Client: My target is a radical SAM domain-containing protein from Methanobrevibacter, or possibly one domain of it: MFKEKNIIIKNPLKADIRFGLVYPNVYKTAMSSLGYQIIYNYINEREDTYSERIIYPSTRSLETNSPLSDFDIVSFSLQYEQDYFHVVEILR

My starting binder is an antibody Fv: VH: QVQLQQSGPELEKPGASVKISCKASGYLPRRLIDNWVKQSHGKSLEWIGLIKWLNGQPSYNQKFRGKATLTVDKSSSTAYMDLLSLTSEDSAVYFCARAYKRRFRRVYWGSGTPVTVSS VL: DIELTQSPAIMSASPGEKVTMTCSASSSVESNHWYQQKSGTSPKRWIYDTNKKQSGVPGRFSGSGSGNSYSLTISSVEAEDDATYYCQQANRYPYTFGSGTKVEIK

Computed backbone of the complex, before any changes:
Amino acid sequence: MFKEKNIIIKNPLKADIRFGLVYPNVYKTAMSSLGYQIIYNYINEREDTYSERIIYPSTRSLETNSPLSDFDIVSFSLQYEQDYFHVVEILR
Amino acid sequence: QVQLQQSGPELEKPGASVKISCKASGYLPRRLIDNWVKQSHGKSLEWIGLIKWLNGQPSYNQKFRGKATLTVDKSSSTAYMDLLSLTSEDSAVYFCARAYKRRFRRVYWGSGTPVTVSS
Amino acid sequence: DIELTQSPAIMSASPGEKVTMTCSASSSVESNHWYQQKSGTSPKRWIYDTNKKQSGVPGRFSGSGSGNSYSLTISSVEAEDDATYYCQQANRYPYTFGSGTKVEIK
Repeated sequence: MFKEKNIIIKNPLKADIRFGLVYPNVYKTAMSSLGYQIIYNYINEREDTYSERIIYPSTRSLETNSPLSDFDIVSFSLQYEQDYFHVVEILR
Repeated sequence: QVQLQQSGPELEKPGASVKISCKASGYLPRRLIDNWVKQSHGKSLEWIGLIKWLNGQPSYNQKFRGKATLTVDKSSSTAYMDLLSLTSEDSAVYFCARAYKRRFRRVYWGSGTPVTVSS
Repeated sequence: DIELTQSPAIMSASPGEKVTMTCSASSSVESNHWYQQKSGTSPKRWIYDTNKKQSGVPGRFSGSGSGNSYSLTISSVEAEDDATYYCQQANRYPYTFGSGTKVEIK
């Protein structure tokens, strides 16, 4: 399991709305994206939400190891043309 | 005081299948979740998986994929677990536990279903 | 998988003694839960969300901790507290339990 000091750990069973934030590129690229990190933190400021990160090539979240089907809202952060193909792979 | 009613003890031969039920009377909130747990004699508890009543979506412990199948029947308010291709390692007591999302203080456990697989 | 290590595995206590058991997680979790199981019965959730008592749990039980380290304390044990206590996390799939702490009351 990957350890990360700035990971936000919440109880997924208490969240009213769970967000799956997909970054269709590798971890290092995702963590260099200011926009991706801002959205992650912003959604998690509410007590009734939980946003989790799903980073290519994984199809499960970093925080809870949850599949895409566990989330109420799934968003995709597209920055590069090759990421479109990775989106298709994740959705398969 | 509500306790979930589980189907009775099972004695089976290797290679057989068994279907365990878990039922309670009463209201079914849309955010109800059933967990299934295995306890082998003298050992700790193992989480098999859960199933969400709202959409019938299961999530499995990878260790039990292909061994256990979780389903729910809203019309009878009953959750089921099928165990396939039984071996002696499947001999255990199996529990269902029912929880309401967001109402964490409400958790109900089943009475347990012993399964014994003969040699 | 998040491994939960409980300590001690077995302990003995006389009525009126204070006992404390611990649960160490291999990765941080938001909270833990404690279950009490007496011989031949179903487990019962005893403490949830680290420090909240389930309805009917005596006041002598308290839970504490955060991140990787959790504990359950019985301030003054009674004979009916003879049981095995399991730590659980339900934060990350797969959910996991500790191996238990068996409390024997003399």

Where do they meet?

Consultant: Every structure and binding effect here is a computational prediction, with no experimental measurement behind it. H: and L: mark the binder's heavy and light chains, target residues have no prefix, and numbering runs sequentially along each chain.

The site has two main patches. Along K10 to D16, L:E30 lies against K10 and H:F104 against L13, while L:D49 forms a salt bridge with K14 and H:R102 with D16. Along L62 to D70, L:R92 and L:Y93 meet a target loop, and H:K52 pairs with D70.

Client: As a first step, does L:S28->R disrupt association with the target?

Consultant: No, it is predicted to promote association. This CDR-L1 serine has no steady contact, whereas arginine just brushes I7 and I9, and neighboring L:S27 loses touch with M1. The longer reach may help, though such faint contacts hardly explain the gain. This variant becomes the template, the best design so far, on which further substitutions are made.

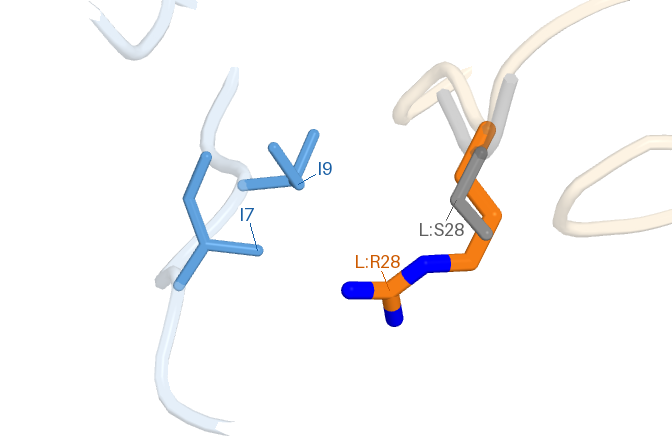
L:S28->R beside I7 and I9, with the old side chain gray, the new one orange and target residues blue. Only one of the repeated predictions is pictured each time, with dashes for its possible hydrogen bonds; only those that persist from model to model count as bonds in the text.

Client: With L:Y93->L, does the binder become less sticky toward the target?

Consultant: Yes, far less sticky in the prediction. This CDR-L3 tyrosine hydrogen-bonds through its backbone to T64 and N65, rests against N65, S66 and P67, and hydrogen-bonds to D70. Leucine lacks both ring and hydroxyl, which may explain the loss, but it yields no reliable model to inspect.

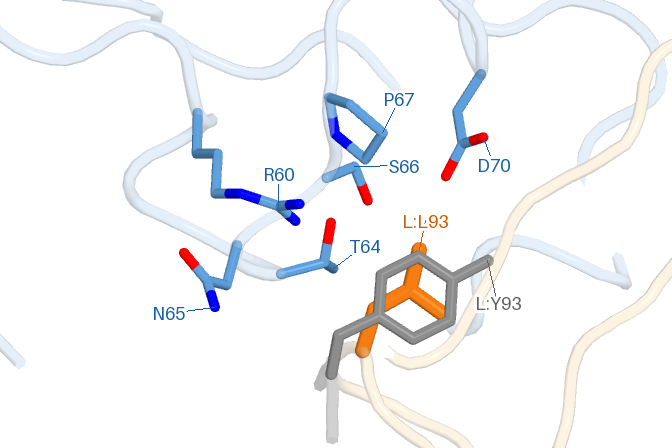
L:Y93->L, shown with T64, N65, S66, P67 and D70.

Client: Would you call L:Y93->E a stronger or weaker binder?

Consultant: Much weaker, as computed. Again the binding geometry is too uncertain to describe. Glutamate gives up the ring that covers N65 to P67, and its negative charge might repel D70.

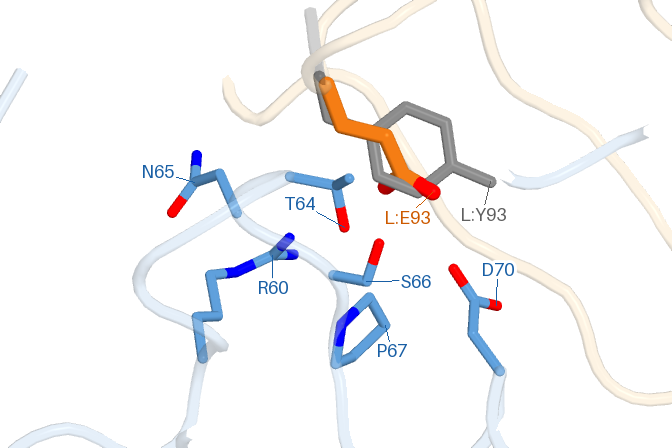
L:Y93->E, shown with T64, N65, S66, P67 and D70.

Client: Does L:R92->S bind less well than the template?

Consultant: Yes, it is expected to bind less well. This CDR-L3 arginine hydrogen-bonds to the backbone of L62 and E63 and lies along T64 and N65. Serine keeps the E63 bond and the T64 contact but seems too short for the rest. New packing between L:Y93 and D70 does not make up the difference.

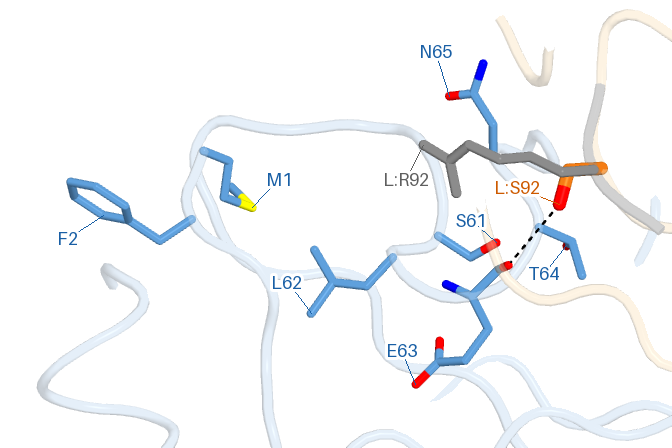
L:R92->S beside L62, E63, T64 and N65.

Client: Should L:R92->F be avoided?

Consultant: Yes, predicted binding drops sharply. Phenylalanine touches M1, E63 and T64, and packing appears between L:E30 and I9 and between L:Y93 and D70. However, the hydrogen bonds to the L62 and E63 backbone vanish. Backbone carbonyls pair with donors, so a bulky ring with none is probably a poor match.

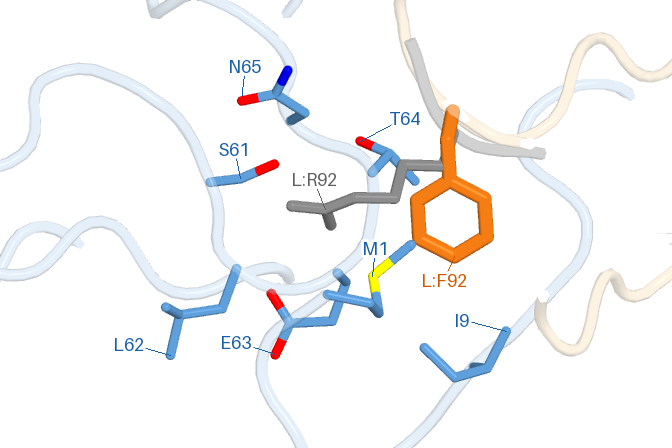
L:R92->F beside M1, L62, E63 and T64.

Client: Does L:E30->Y disrupt association?

Consultant: Yes, modelled association suffers. This CDR-L1 glutamate sits against K10 and N11, and tyrosine keeps those contacts while adding I9. Touching more of the target is thus no guarantee of improvement. A negative charge may simply suit the neighborhood of K10 and K14 better.

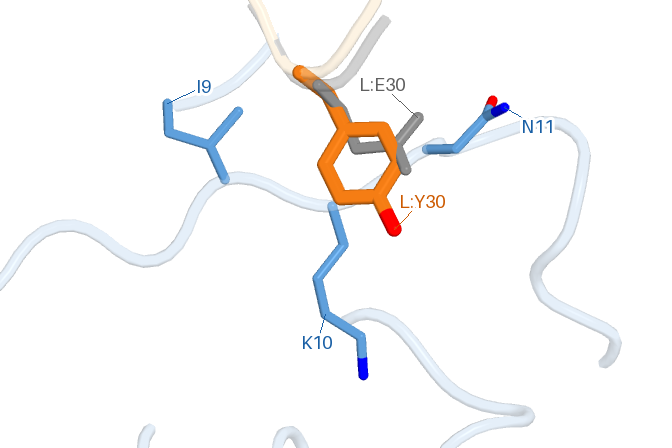
L:E30->Y beside I9, K10 and N11.

Client: Is the L:D49->K variant less sticky?

Consultant: Yes, it is predicted to be less sticky. The CDR-L2 aspartate forms a salt bridge with K14, and lysine puts a positive charge there instead. L:K52 no longer sits near K14, but trading attraction for repulsion at L:49 likely outweighs that relief. H:K52 also ends up near the like-charged R18.

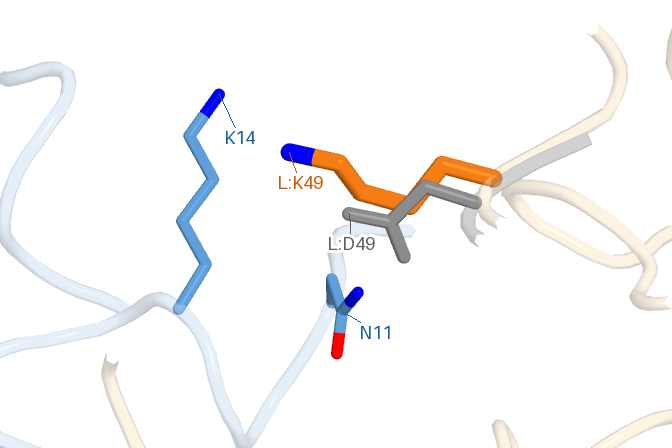
L:D49->K beside N11 and K14.

Client: Would L:S27->D make a stronger or weaker binder?

Consultant: Neither; computed binding is comparable. The CDR-L1 serine has no steady contact in the template, while aspartate leans on M1. Hydrogen bonds also appear from H:K52 to the S69 backbone and from L:D49 to N11, without evident benefit. The template keeps its serine.

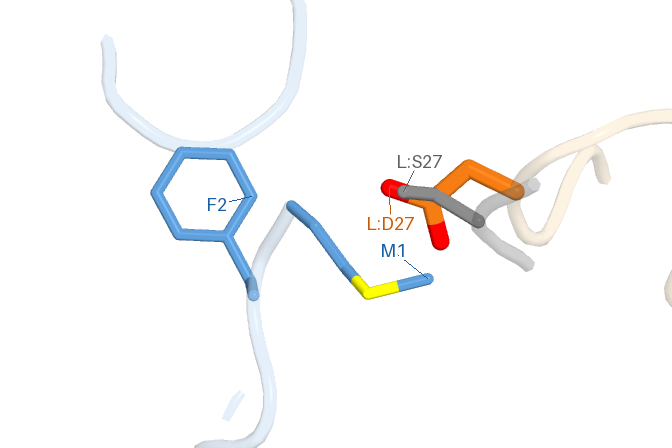
L:S27->D beside M1 and F2.

Client: Does L:R92->K bind less well than the template?

Consultant: Yes, less well by prediction. Lysine preserves the positive charge and the contacts with T64 and N65, yet loses the bonds to the L62 and E63 backbone. Taken with serine and phenylalanine, this suggests that the loop favors arginine's long reach and its branched tip of hydrogen-bond donors.

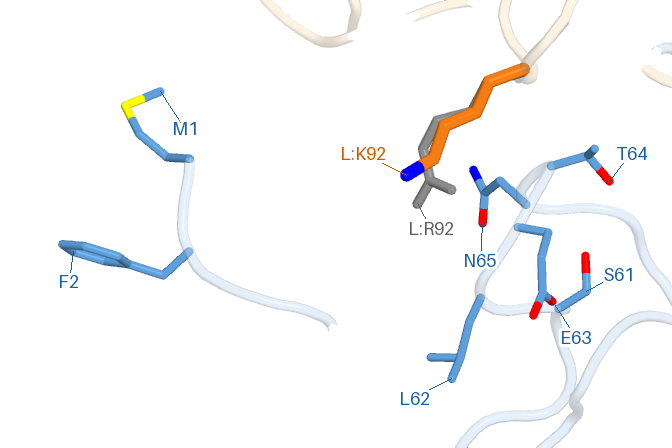
L:R92->K beside L62, E63, T64 and N65.

Client: Should I avoid L:Y93->R?

Consultant: Yes, expected binding falls steeply. Arginine retains the backbone bonds to T64 and N65, still touches N65 and P67, and forms a salt bridge with D70, but loses S66. H:K101 even gains a salt bridge with D72. These contacts do not explain so large a drop, although all the replacements at L:93 lack the aromatic ring, which suggests that its shape matters.

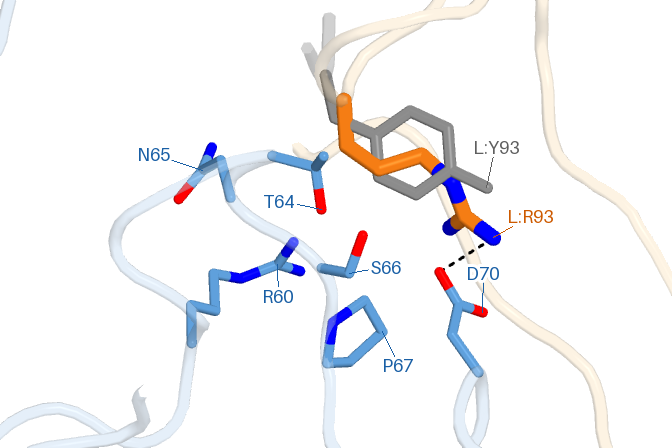
L:Y93->R beside T64, N65, S66, P67 and D70.

Client: Does H:F104->L disrupt association?

Consultant: No, modelled association improves. In CDR-H3, phenylalanine touches only L13, whereas leucine settles against L13 and K14. Meanwhile, H:R102 regains a backbone hydrogen bond with L13 seen in the starting design, and L:E30 gains a salt bridge with K14. The smaller hydrophobic side chain may let the surrounding loops fit more closely. The template now carries this substitution along with L:S28->R.

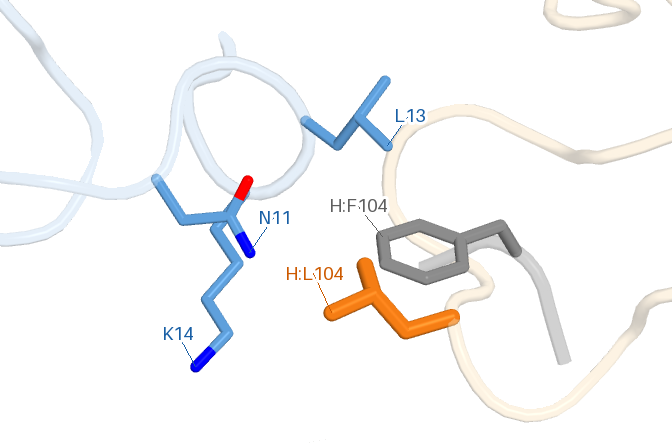
H:F104->L beside N11, L13 and K14.

Client: On this template, does L:R92->S make the binder less sticky?

Consultant: Yes, the prediction is again less sticky. Serine holds on to E63 and T64 but gives up arginine's bond to the L62 backbone and its contacts with M1 and N65. A new bond from the L:S26 backbone to K3 does not compensate.

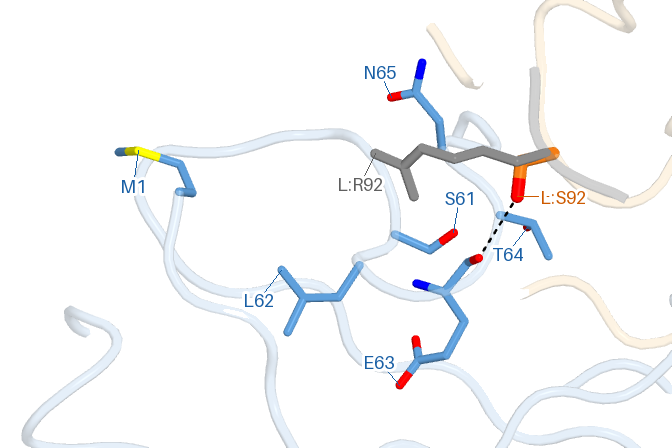
L:R92->S beside M1, L62, E63, T64 and N65.

Client: Would you call L:E30->W stronger or weaker?

Consultant: Far weaker, as modelled. Glutamate now lies against I9, K10 and N11 and pairs with K14, while tryptophan keeps only I9 and N11. L:N91 also loses its bond to the K10 backbone, and H:R102 its packing against D16. As with tyrosine, lost charge and added bulk are plausible causes.

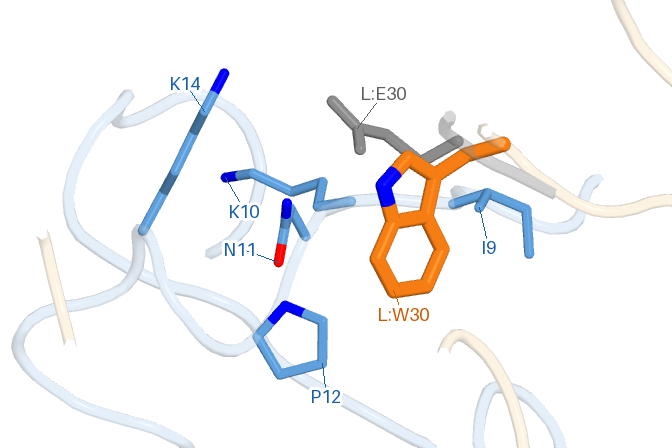
L:E30->W beside I9, K10, N11 and K14.

Client: Does H:R102->G bind less well than the template?

Consultant: Yes, computed binding is weaker. This CDR-H3 arginine hydrogen-bonds to the backbone of L13 and K14, rests against K14 and D16, and forms a salt bridge with D16. Glycine merely grazes L13. It has no side chain to offer D16, and its flexibility may also loosen the loop.

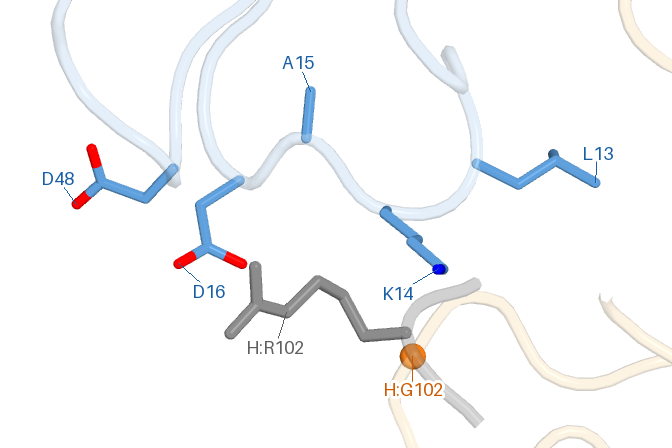
H:R102->G beside L13, K14, A15 and D16.

Client: Should H:K101->I be avoided?

Consultant: Not necessarily; it is predicted to be neutral. Lysine and isoleucine both lie against L13 from CDR-H3, suggesting that a hydrocarbon surface is enough here. L:E30 gains a hydrogen bond to N11 with no clear benefit, and the template keeps its lysine.

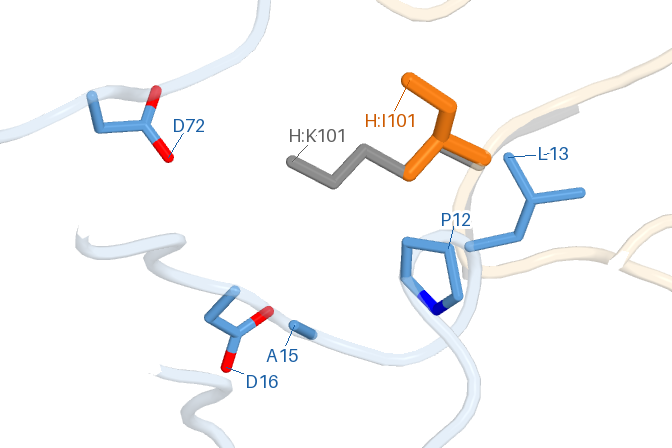
H:K101->I beside P12, L13, D16 and D72.

Client: Which design is best overall?

Consultant: L:S28->R/H:F104->L, which is predicted to bind far better than the starting design, with moderate confidence in the modelled interface. Its sequence is: VH: QVQLQQSGPELEKPGASVKISCKASGYLPRRLIDNWVKQSHGKSLEWIGLIKWLNGQPSYNQKFRGKATLTVDKSSSTAYMDLLSLTSEDSAVYFCARAYKRRLRRVYWGSGTPVTVSS VL: DIELTQSPAIMSASPGEKVTMTCSASSRVESNHWYQQKSGTSPKRWIYDTNKKQSGVPGRFSGSGSGNSYSLTISSVEAEDDATYYCQQANRYPYTFGSGTKVEIK

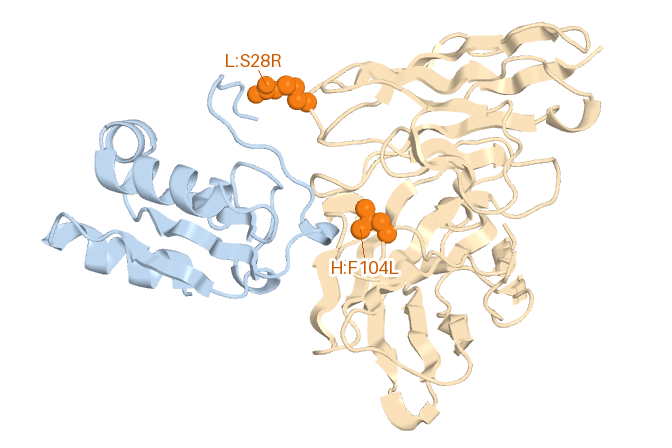
The whole final complex, with the target pale blue, the binder pale orange and the side chains of L:S28->R/H:F104->L as orange spheres.

Client: What does this target want from a binder?

Consultant: Along L62 to D70, the predictions favor tyrosine at L:93 to cover the loop and bond to D70, and arginine at L:92 to donate hydrogen bonds to the backbone. Along K10 to D16, they favor complementary charges: acidic side chains at L:30 and L:49 facing K14, and arginine at H:102 facing D16. Leucine is preferred to phenylalanine at H:104, against L13 and K14. Arginine is preferred to serine at L:28, although it has no steady contact in the final model.

L:27 tolerates aspartate, and H:101 isoleucine. The predictions argue against replacing L:Y93 or L:R92, even with a residue of the same charge, and against large aromatics at L:30, a positive charge at L:49 or glycine at H:102.